Client: The target is the DUF6483 family protein from Massilicoli timonensis.

Target sequence: MIRNQDDWLTGQIDTIIKLLAQLYFQDSKAITCLDESEKRNLYQEAMALMEKQAYQQLNQLLLEKAETRSKETLKLALHIYDRFNRLSDEELEKGAFSHNRLYGAVQELEKIYTNFFF

Starting minibinder: MLKEIIRQYKRIKALQKYAEILKEQGASEEQYQEVIDLVDKQIDLFGQYLKYVKRELKKKGGNQ

The predicted pose of the binder on its target:
């Protein structure tokens, strides 16, 4: 893996995604492929927003649904945030988003799903 | 087992925060990369420990 100073932020985002994936699914790569049962109501709503490049709206939806603390919502959120982390800031800007905002989003997701630890 | 899960999680978070501080202070790329490699290693070890815990809980809750 190649990391440099220009890619530091994406690395930190990736770390949080991998950590949550390990905590809940014991596999940091489990979030790359969702099975058919995981491609239902919330997934379809999320994909519709993704197709519209409504990235901040999608972020808001995921964080709102994450308050239920369901594993299914977490897996979808990590899947989507991993896809966001692979997009350029130029692309994310089309939906009023950015890697800086993404970092805040995965930190909020972490807080929601680890709150019972602390 | 829960206490150890929390301990490993907190260790990883502390290392991640340390990496963030290194960037802000302009540490050498070698120092930064060393910490990042350690974070990645600790995440892998965390996952291995969690798999172990999951298997142990199955044995106690599963059919004999």
């Amino acid at each position: 893996m190649i990391r440099n100073q220009d890619d530091w932020l994406t690395g930190q985002i990736d770390t949080i995604i991998k950590l949550l994936a390990q905590l809940y699914f014991q596999d940091s790569k489990a979030i790359t492929c969702l099975d058919e049962s995981e491609k239902r109501n919330l997934y379809q709503e999320a994909m519709a927003l993704m197709e519209k490049q409504a990235y901040q709206q999608l972020n808001q939806l995921l964080l709102e649904k994450a308050e239920t603390r369901s594993k299914e919502t977490l897996k979808l959120a990590l899947h989507i945030y991993d896809r966001f982390n692979r997009l350029s800031d130029e692309e994310l800007e089309k939906g009023a988003f950015s890697h800086n905002r993404l970092y805040g989003a995965v930190q909020e997701l972490e807080k929601i799903y680890t709150n019972f630890f602390f | 087992m829960l206490k150890e899960i929390i301990r490993q999680y907190k260790r990883i978070k502390a290392l991640q925060k340390y990496a963030e501080i290194l960037k802000e202070q302009g540490a050498s790329e070698e120092q930064y990369q060393e910490v990042i490699d350690l974070v990645d290693k600790q995440i892998d070890l965390f996952g291995q420990y969690l798999k172990y815990v999951k298997r142990e809980l199955k044995k106690k809750g599963g059919n004999q």

Consultant: All structures and binding outcomes here are computational estimates, and none has been measured.

Client: What does p.Glu29Lys + p.Lys51Arg do to the strength of the complex?

Consultant: It is predicted to strengthen it, and this variant becomes the working design. On the binder's second helix, Glu29 only grazes target Arg3, whereas lysine hydrogen-bonds to its backbone. Arg51 keeps the lysine's contact with target Gln26 and adds a backbone hydrogen bond. Either new bond could contribute.

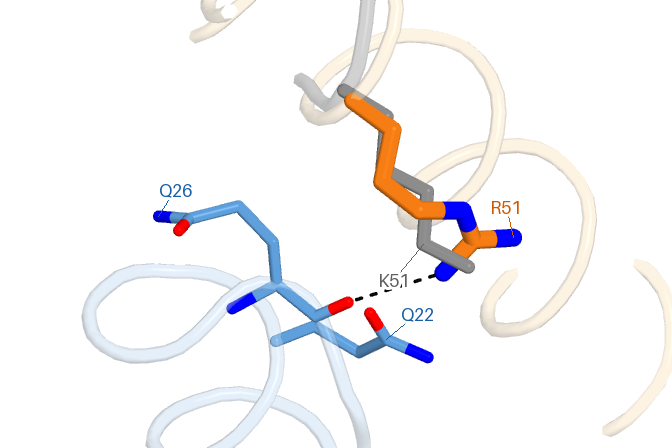
Position 51 with p.Lys51Arg, the old side chain in gray, the new in orange, and target Gln22 and Gln26 in blue. Each close-up shows one of several predicted models, with close polar atoms joined by dashes; the text follows the consensus of the predictions, so the two can differ.

Client: Summarise the binding consequence of p.Tyr9His + p.Ile12Leu.

Consultant: Greatly reduced predicted binding. On the first helix, Tyr9 lies against target Leu19, Thr114 and Phe118 and hydrogen-bonds to Glu110, while Ile12 also touches Leu19. The variant cannot be placed reliably, so its contacts are unknown. Smaller, more polar histidine may suit this greasy patch poorly, though Leu12 could share the blame.

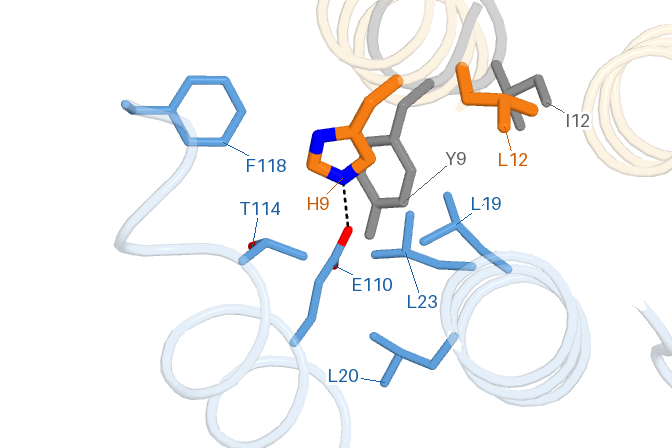
The sites of p.Tyr9His + p.Ile12Leu, with target Leu19, Glu110, Thr114 and Phe118.

Client: How does p.Tyr9Phe + p.Lys13Arg + p.Glu20Gln + p.Phe46Tyr change affinity?

Consultant: Predicted affinity stays about the same, so the working design stands. Phe9 gives up the hydrogen bond to target Glu110 but reaches Leu20, Leu23 and Phe117, suggesting that the ring matters more than the hydroxyl. Arg13 preserves the salt bridge to Glu110, and Gln20 stays against target Trp8. Tyr46 keeps target Leu19 but loses Gln22 and Leu23, so gains and losses may cancel.

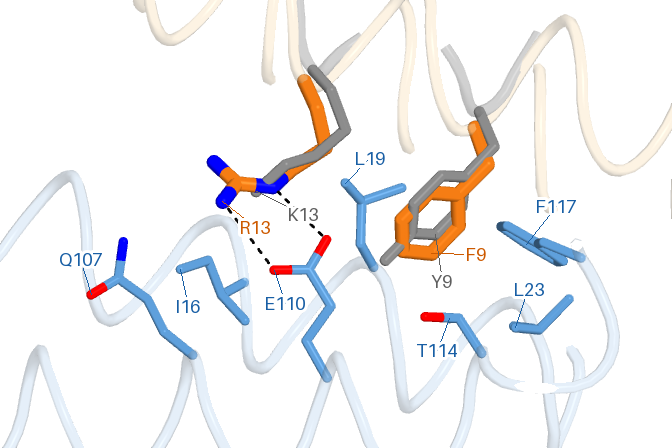
A view of p.Tyr9Phe + p.Lys13Arg among target Leu19, Leu23, Glu110 and Phe117.

Client: How would p.Glu20Ser + p.Lys23Tyr change engagement with the target?

Consultant: Modelled engagement is essentially unchanged, and neither mutation is kept. Both original side chains, on the first helix, lean on target Trp8. Tyr23 maintains that contact, while the shorter Ser20 trades it for a hydrogen bond to target Gln12.

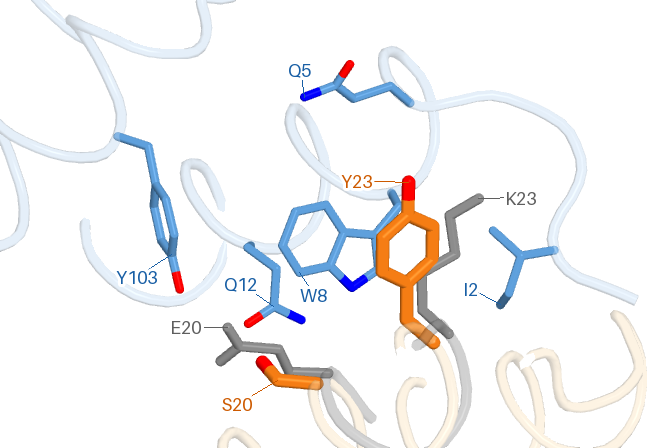
The mutations p.Glu20Ser + p.Lys23Tyr near target Trp8 and Gln12.

Client: What does p.Lys13Met + p.Lys23Ala do to the complex?

Consultant: Nothing notable is predicted, so the working design remains. Met13 still touches target Leu19 but cannot form the salt bridge to Glu110, and even alanine at 23 reaches target Trp8. The bridge seems dispensable here, though new hydrogen bonds from binder Gln16 and Glu20 to target Tyr103 may compensate.

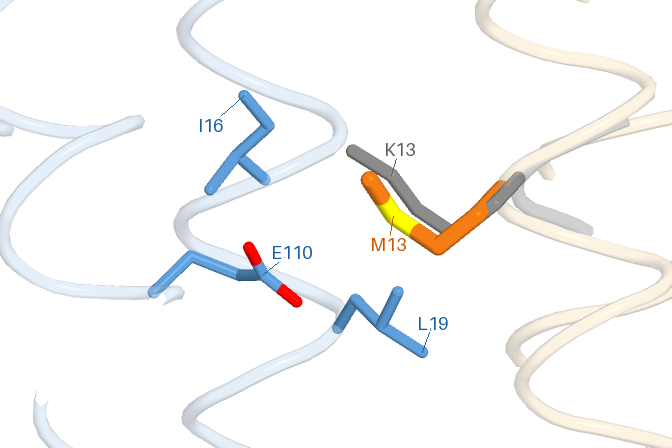
Position 13 with p.Lys13Met, beside target Leu19 and Glu110.

Client: Summarise the effect of p.Leu2Phe + p.Gln16Asn + p.Ile43Tyr + p.Leu50Gln.

Consultant: Reduced binding is predicted, and the variant is dropped. Phe2 turns a glancing contact with target Phe117 into a fuller one, and Gln50 hydrogen-bonds to target Gln22 but leaves Leu23. The shorter Asn16 loses glutamine's backbone-mediated bonds with target Gln12. Bulky Tyr43 leaves target Thr15 and bonds to Ser28 and the Lys18 backbone. Binder Asp40's salt bridge to Lys18 and Arg51's bond to Gln26 also disappear, so the new polar contacts may not repay the losses.

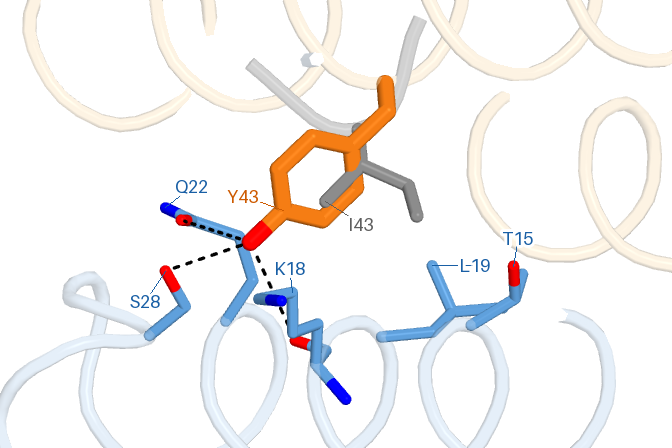
A view of p.Ile43Tyr with target Thr15, Lys18, Gln22 and Ser28.

Client: How does p.Lys29Glu + p.Arg51Glu change affinity?

Consultant: It lowers predicted affinity, so Lys29 and Arg51 stay. The backbone hydrogen bonds to target Arg3 and Gln26 both vanish, leaving Glu29 without a stable partner and Glu51 just brushing Gln26. Lysine and arginine can donate to backbone carbonyls and glutamate cannot, which may explain the loss.

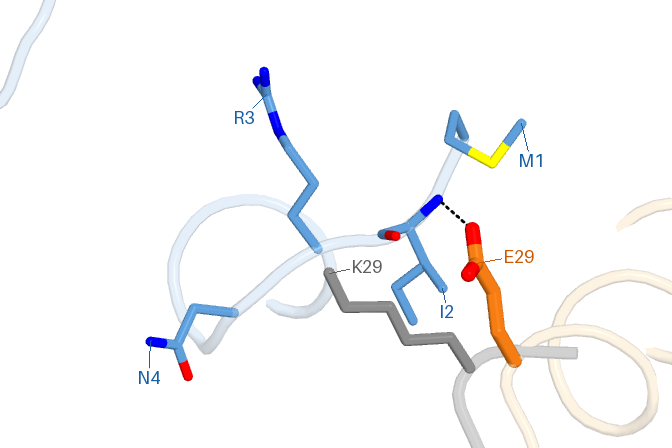
Position 29 with p.Lys29Glu, near target Arg3 and Asn4.

Client: How would p.Lys29Glu + p.Gln42Arg + p.Arg51Glu + p.Lys54Glu change engagement?

Consultant: It weakens modelled engagement sharply and is discarded. The same backbone bonds go, and Glu29 now sits near target Asp7, where like charges should repel. On the second helix, position 42 has no lasting contact before or after, and 54 only skims target Gln26 either way. Their contacts do not explain the steeper fall.

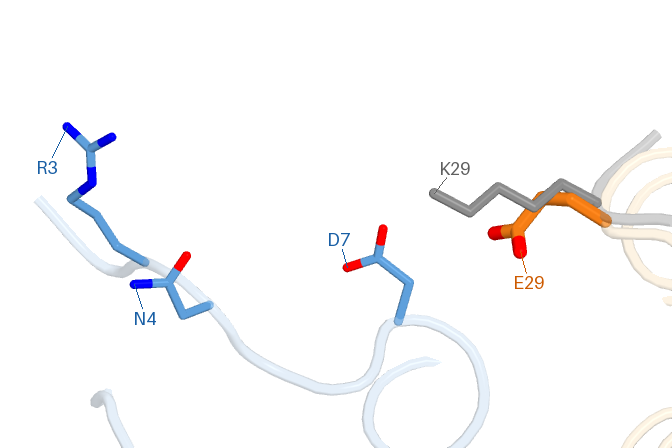
The mutation p.Lys29Glu with target Arg3, Asn4 and Asp7.

Client: What does p.Gln16Ile + p.Glu20Ile + p.Lys29Asp + p.Ile43Val do to the strength of the complex?

Consultant: It is predicted to weaken it greatly, and nothing carries forward. Ile16 keeps target Thr15 but loses all of glutamine's hydrogen bonds with Gln12, although Ile20 now touches Gln12 as well as Trp8. Asp29 loses the bond to target Arg3. The smaller Val43 exchanges target Thr15 and Lys18 for Leu19, and binder Asp40's salt bridge goes too. Several lost polar links probably add up.

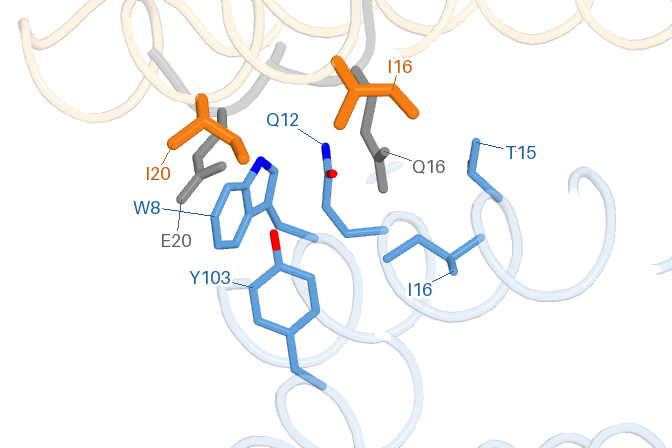
A view of p.Gln16Ile + p.Glu20Ile beside target Trp8, Gln12 and Thr15.

Client: Summarise the consequence of p.Lys13Leu + p.Gln16Ile.

Consultant: Reduced predicted binding, so both are dropped. Leu13 retains target Leu19 but loses the Glu110 bridge. Ile16 can still bond to target Gln12 through its backbone, but has no amide side chain to do so. Since Met13 is tolerated without the bridge, position 16 is the likelier cause, though it is not isolated.

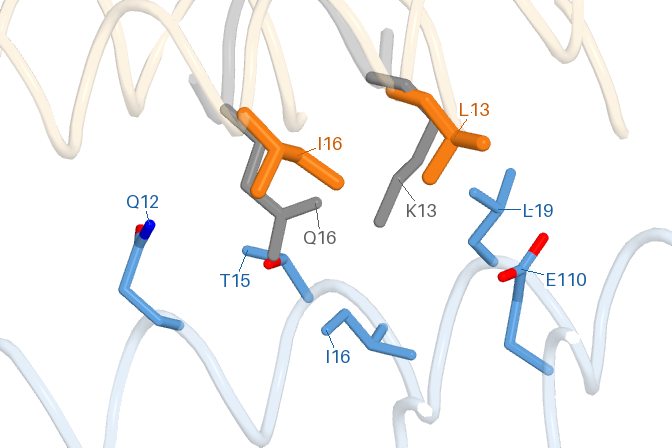
The mutations p.Lys13Leu + p.Gln16Ile with target Gln12, Thr15, Leu19 and Glu110.

Client: How does p.Lys23Arg + p.Gln33Met change affinity?

Consultant: Predicted affinity hardly moves, and the working design stays. Arg23 rests on target Trp8 as lysine does. On the second helix, Gln33 has only a faint contact with target Arg3 and methionine has no persistent one, so little is gained or lost.

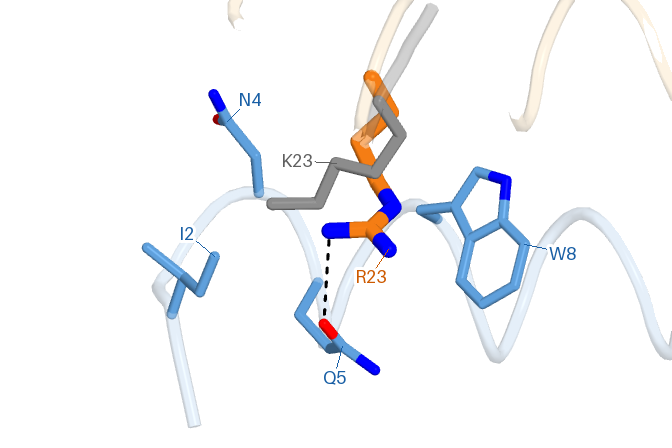
Position 23 with p.Lys23Arg, near target Asn4, Gln5 and Trp8.

Client: How would p.Lys23His + p.Ile36Phe change engagement?

Consultant: It strengthens modelled engagement, and both mutations enter the working design. His23 keeps the contact with target Trp8. On the second helix, Ile36 makes no lasting contact, whereas phenylalanine reaches target Trp8, Gly11 and Gln12. Glycine has no side chain, leaving room for a ring against the target helix. Binder Val39 also gains target Thr15. Phe36 is the likelier contributor, although the two come together.

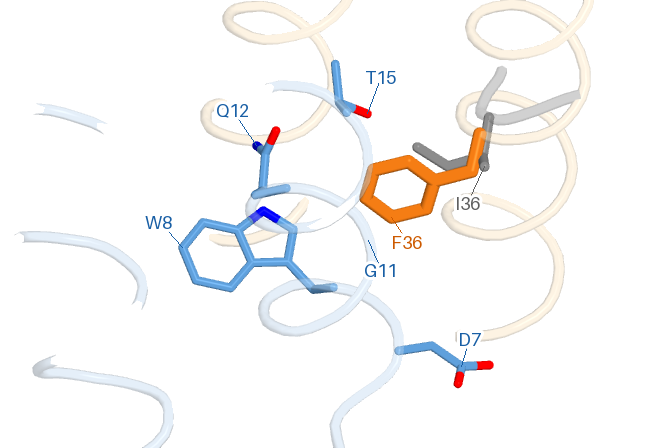
A view of p.Ile36Phe with target Trp8, Gly11 and Gln12.

Client: What does p.Glu20Val + p.Lys29Pro + p.Phe46Val + p.Leu50Lys do to the complex?

Consultant: It is predicted to weaken it, so none is kept. Val20 still meets target Trp8, but Pro29 loses the contact that lysine now makes with target Asp7. Val46 keeps target Gln22 while giving up Leu19 and Leu23, and Lys50 swaps nonpolar contact with Gln22 for hydrogen bonds to the nearby target backbone. Binder Gln16 also loses its bonds with target Gln12. Uncovering the leucines plausibly adds to the cost.

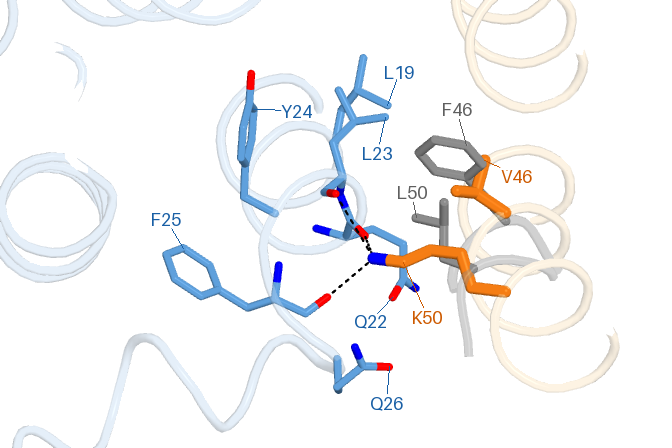
The mutations p.Phe46Val + p.Leu50Lys near target Leu19, Gln22, Leu23 and Phe25.

Client: Summarise the effect of p.Glu20Pro + p.His23Leu + p.Phe36Tyr + p.Asp40Glu.

Consultant: Reduced binding is expected, and the working design stands. Tyr36 hydrogen-bonds to target Asp14 and keeps Gly11, but loses Trp8 and Gln12. Glu40, like aspartate, bridges to target Lys18 while sitting near the like-charged Asp14. The binder's new Pro20 and Leu23 both touch Trp8, though proline may strain the first helix. That strain or the ring's lost contacts could be responsible.

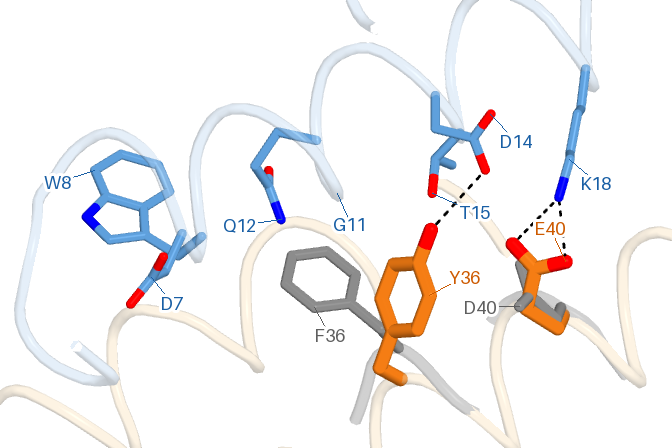
A view of p.Phe36Tyr + p.Asp40Glu with target Trp8, Gly11, Asp14 and Lys18.

Client: How does p.Leu2Phe + p.Ala19Ser + p.Gln42Asp + p.Ile43Leu change affinity?

Consultant: It raises predicted affinity, and all four join the working design. Phe2 meets target Phe117, where leucine has no stable contact. On the first helix, Ser19 hydrogen-bonds to target Trp8, which alanine only grazes. Leu43 keeps target Lys18, trades Thr15 for Leu19 and bonds through its backbone to Gln22. Position 42 remains out of contact, and binder Gln16 loses part of its bonding to target Gln12. No single mutation can take the credit, and Phe2 also appears in an earlier, poorer variant.

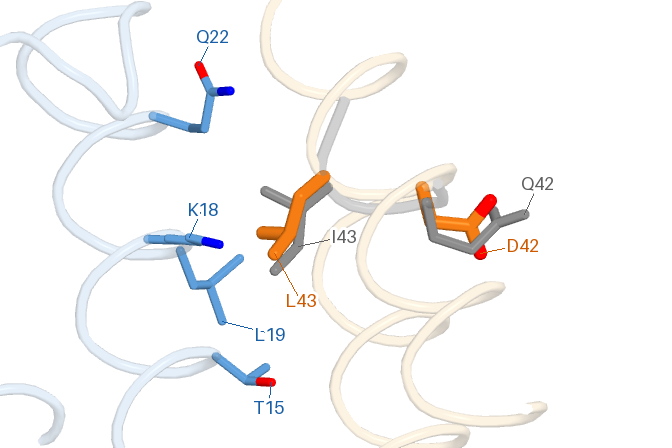
The mutations p.Gln42Asp + p.Ile43Leu near target Thr15, Lys18, Leu19 and Gln22.

Client: How would p.Ile6Tyr + p.Lys54Leu change engagement?

Consultant: Modelled engagement stays much the same, so neither is adopted. On the first helix, Tyr6 touches target Phe118 just as isoleucine does. Leu54 sits more fully against target Gln26 than lysine, but binder Lys13 and Leu50 lose target Leu19 and Gln22 respectively, perhaps offsetting that.

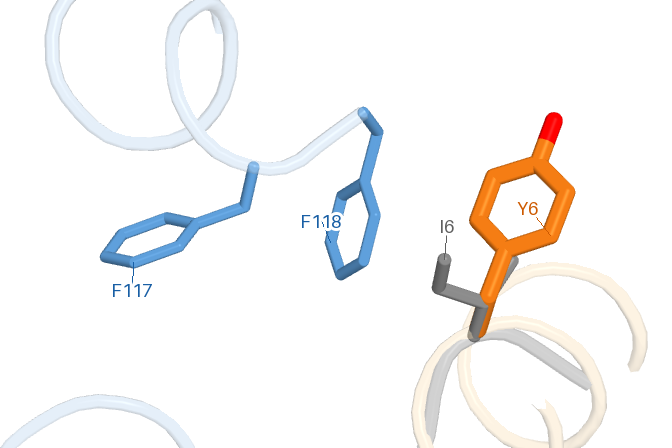
Position 6 with p.Ile6Tyr, beside target Phe117 and Phe118.

Client: Which design is best overall?

Consultant: The working design, which carries p.Leu2Phe + p.Ala19Ser + p.Lys23His + p.Glu29Lys + p.Ile36Phe + p.Gln42Asp + p.Ile43Leu + p.Lys51Arg. It is predicted to bind far better than the start, with a confidently modelled interface.

Its sequence: MFKEIIRQYKRIKALQKYSEILHEQGASKEQYQEVFDLVDKDLDLFGQYLRYVKRELKKKGGNQ

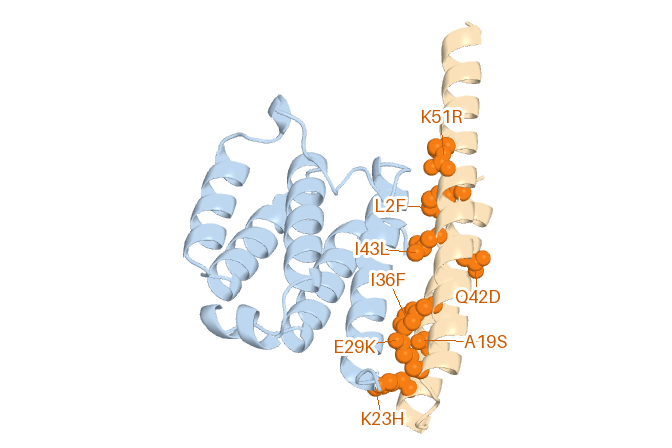
The final complex, with the target pale blue, the binder pale orange and the side chains changed from the start as orange spheres.

Client: What does this target want from a binder?

Consultant: The predictions favor nonpolar cover for target Leu19 and Leu23, supplied by an aromatic ring at binder position 9, Ile12, Leu43, Phe46 and Leu50, with Phe2 and Ile6 against target Phe117 and Phe118. Around target Trp8 they favor binder Phe36, lying over Gly11, alongside hydrogen-bonding Ser19. Binder position 16 does best as glutamine, paired with target Gln12. At the ends of the second helix, they favor positive hydrogen-bond donors: Lys29, which finally forms a salt bridge with target Asp7, and Arg51 at the target's Gln26 backbone. Binder positions 13, 20 and 23 tolerate some variety.

They disfavor variants with acids at binder positions 29 and 51, replacements for Gln16, valine at 43 or 46, proline at 20 or 29, or His9 together with Leu12. Because the mutations come in groups, each preference is an inference, and extra hydrogen bonds alone do not guarantee better predicted binding.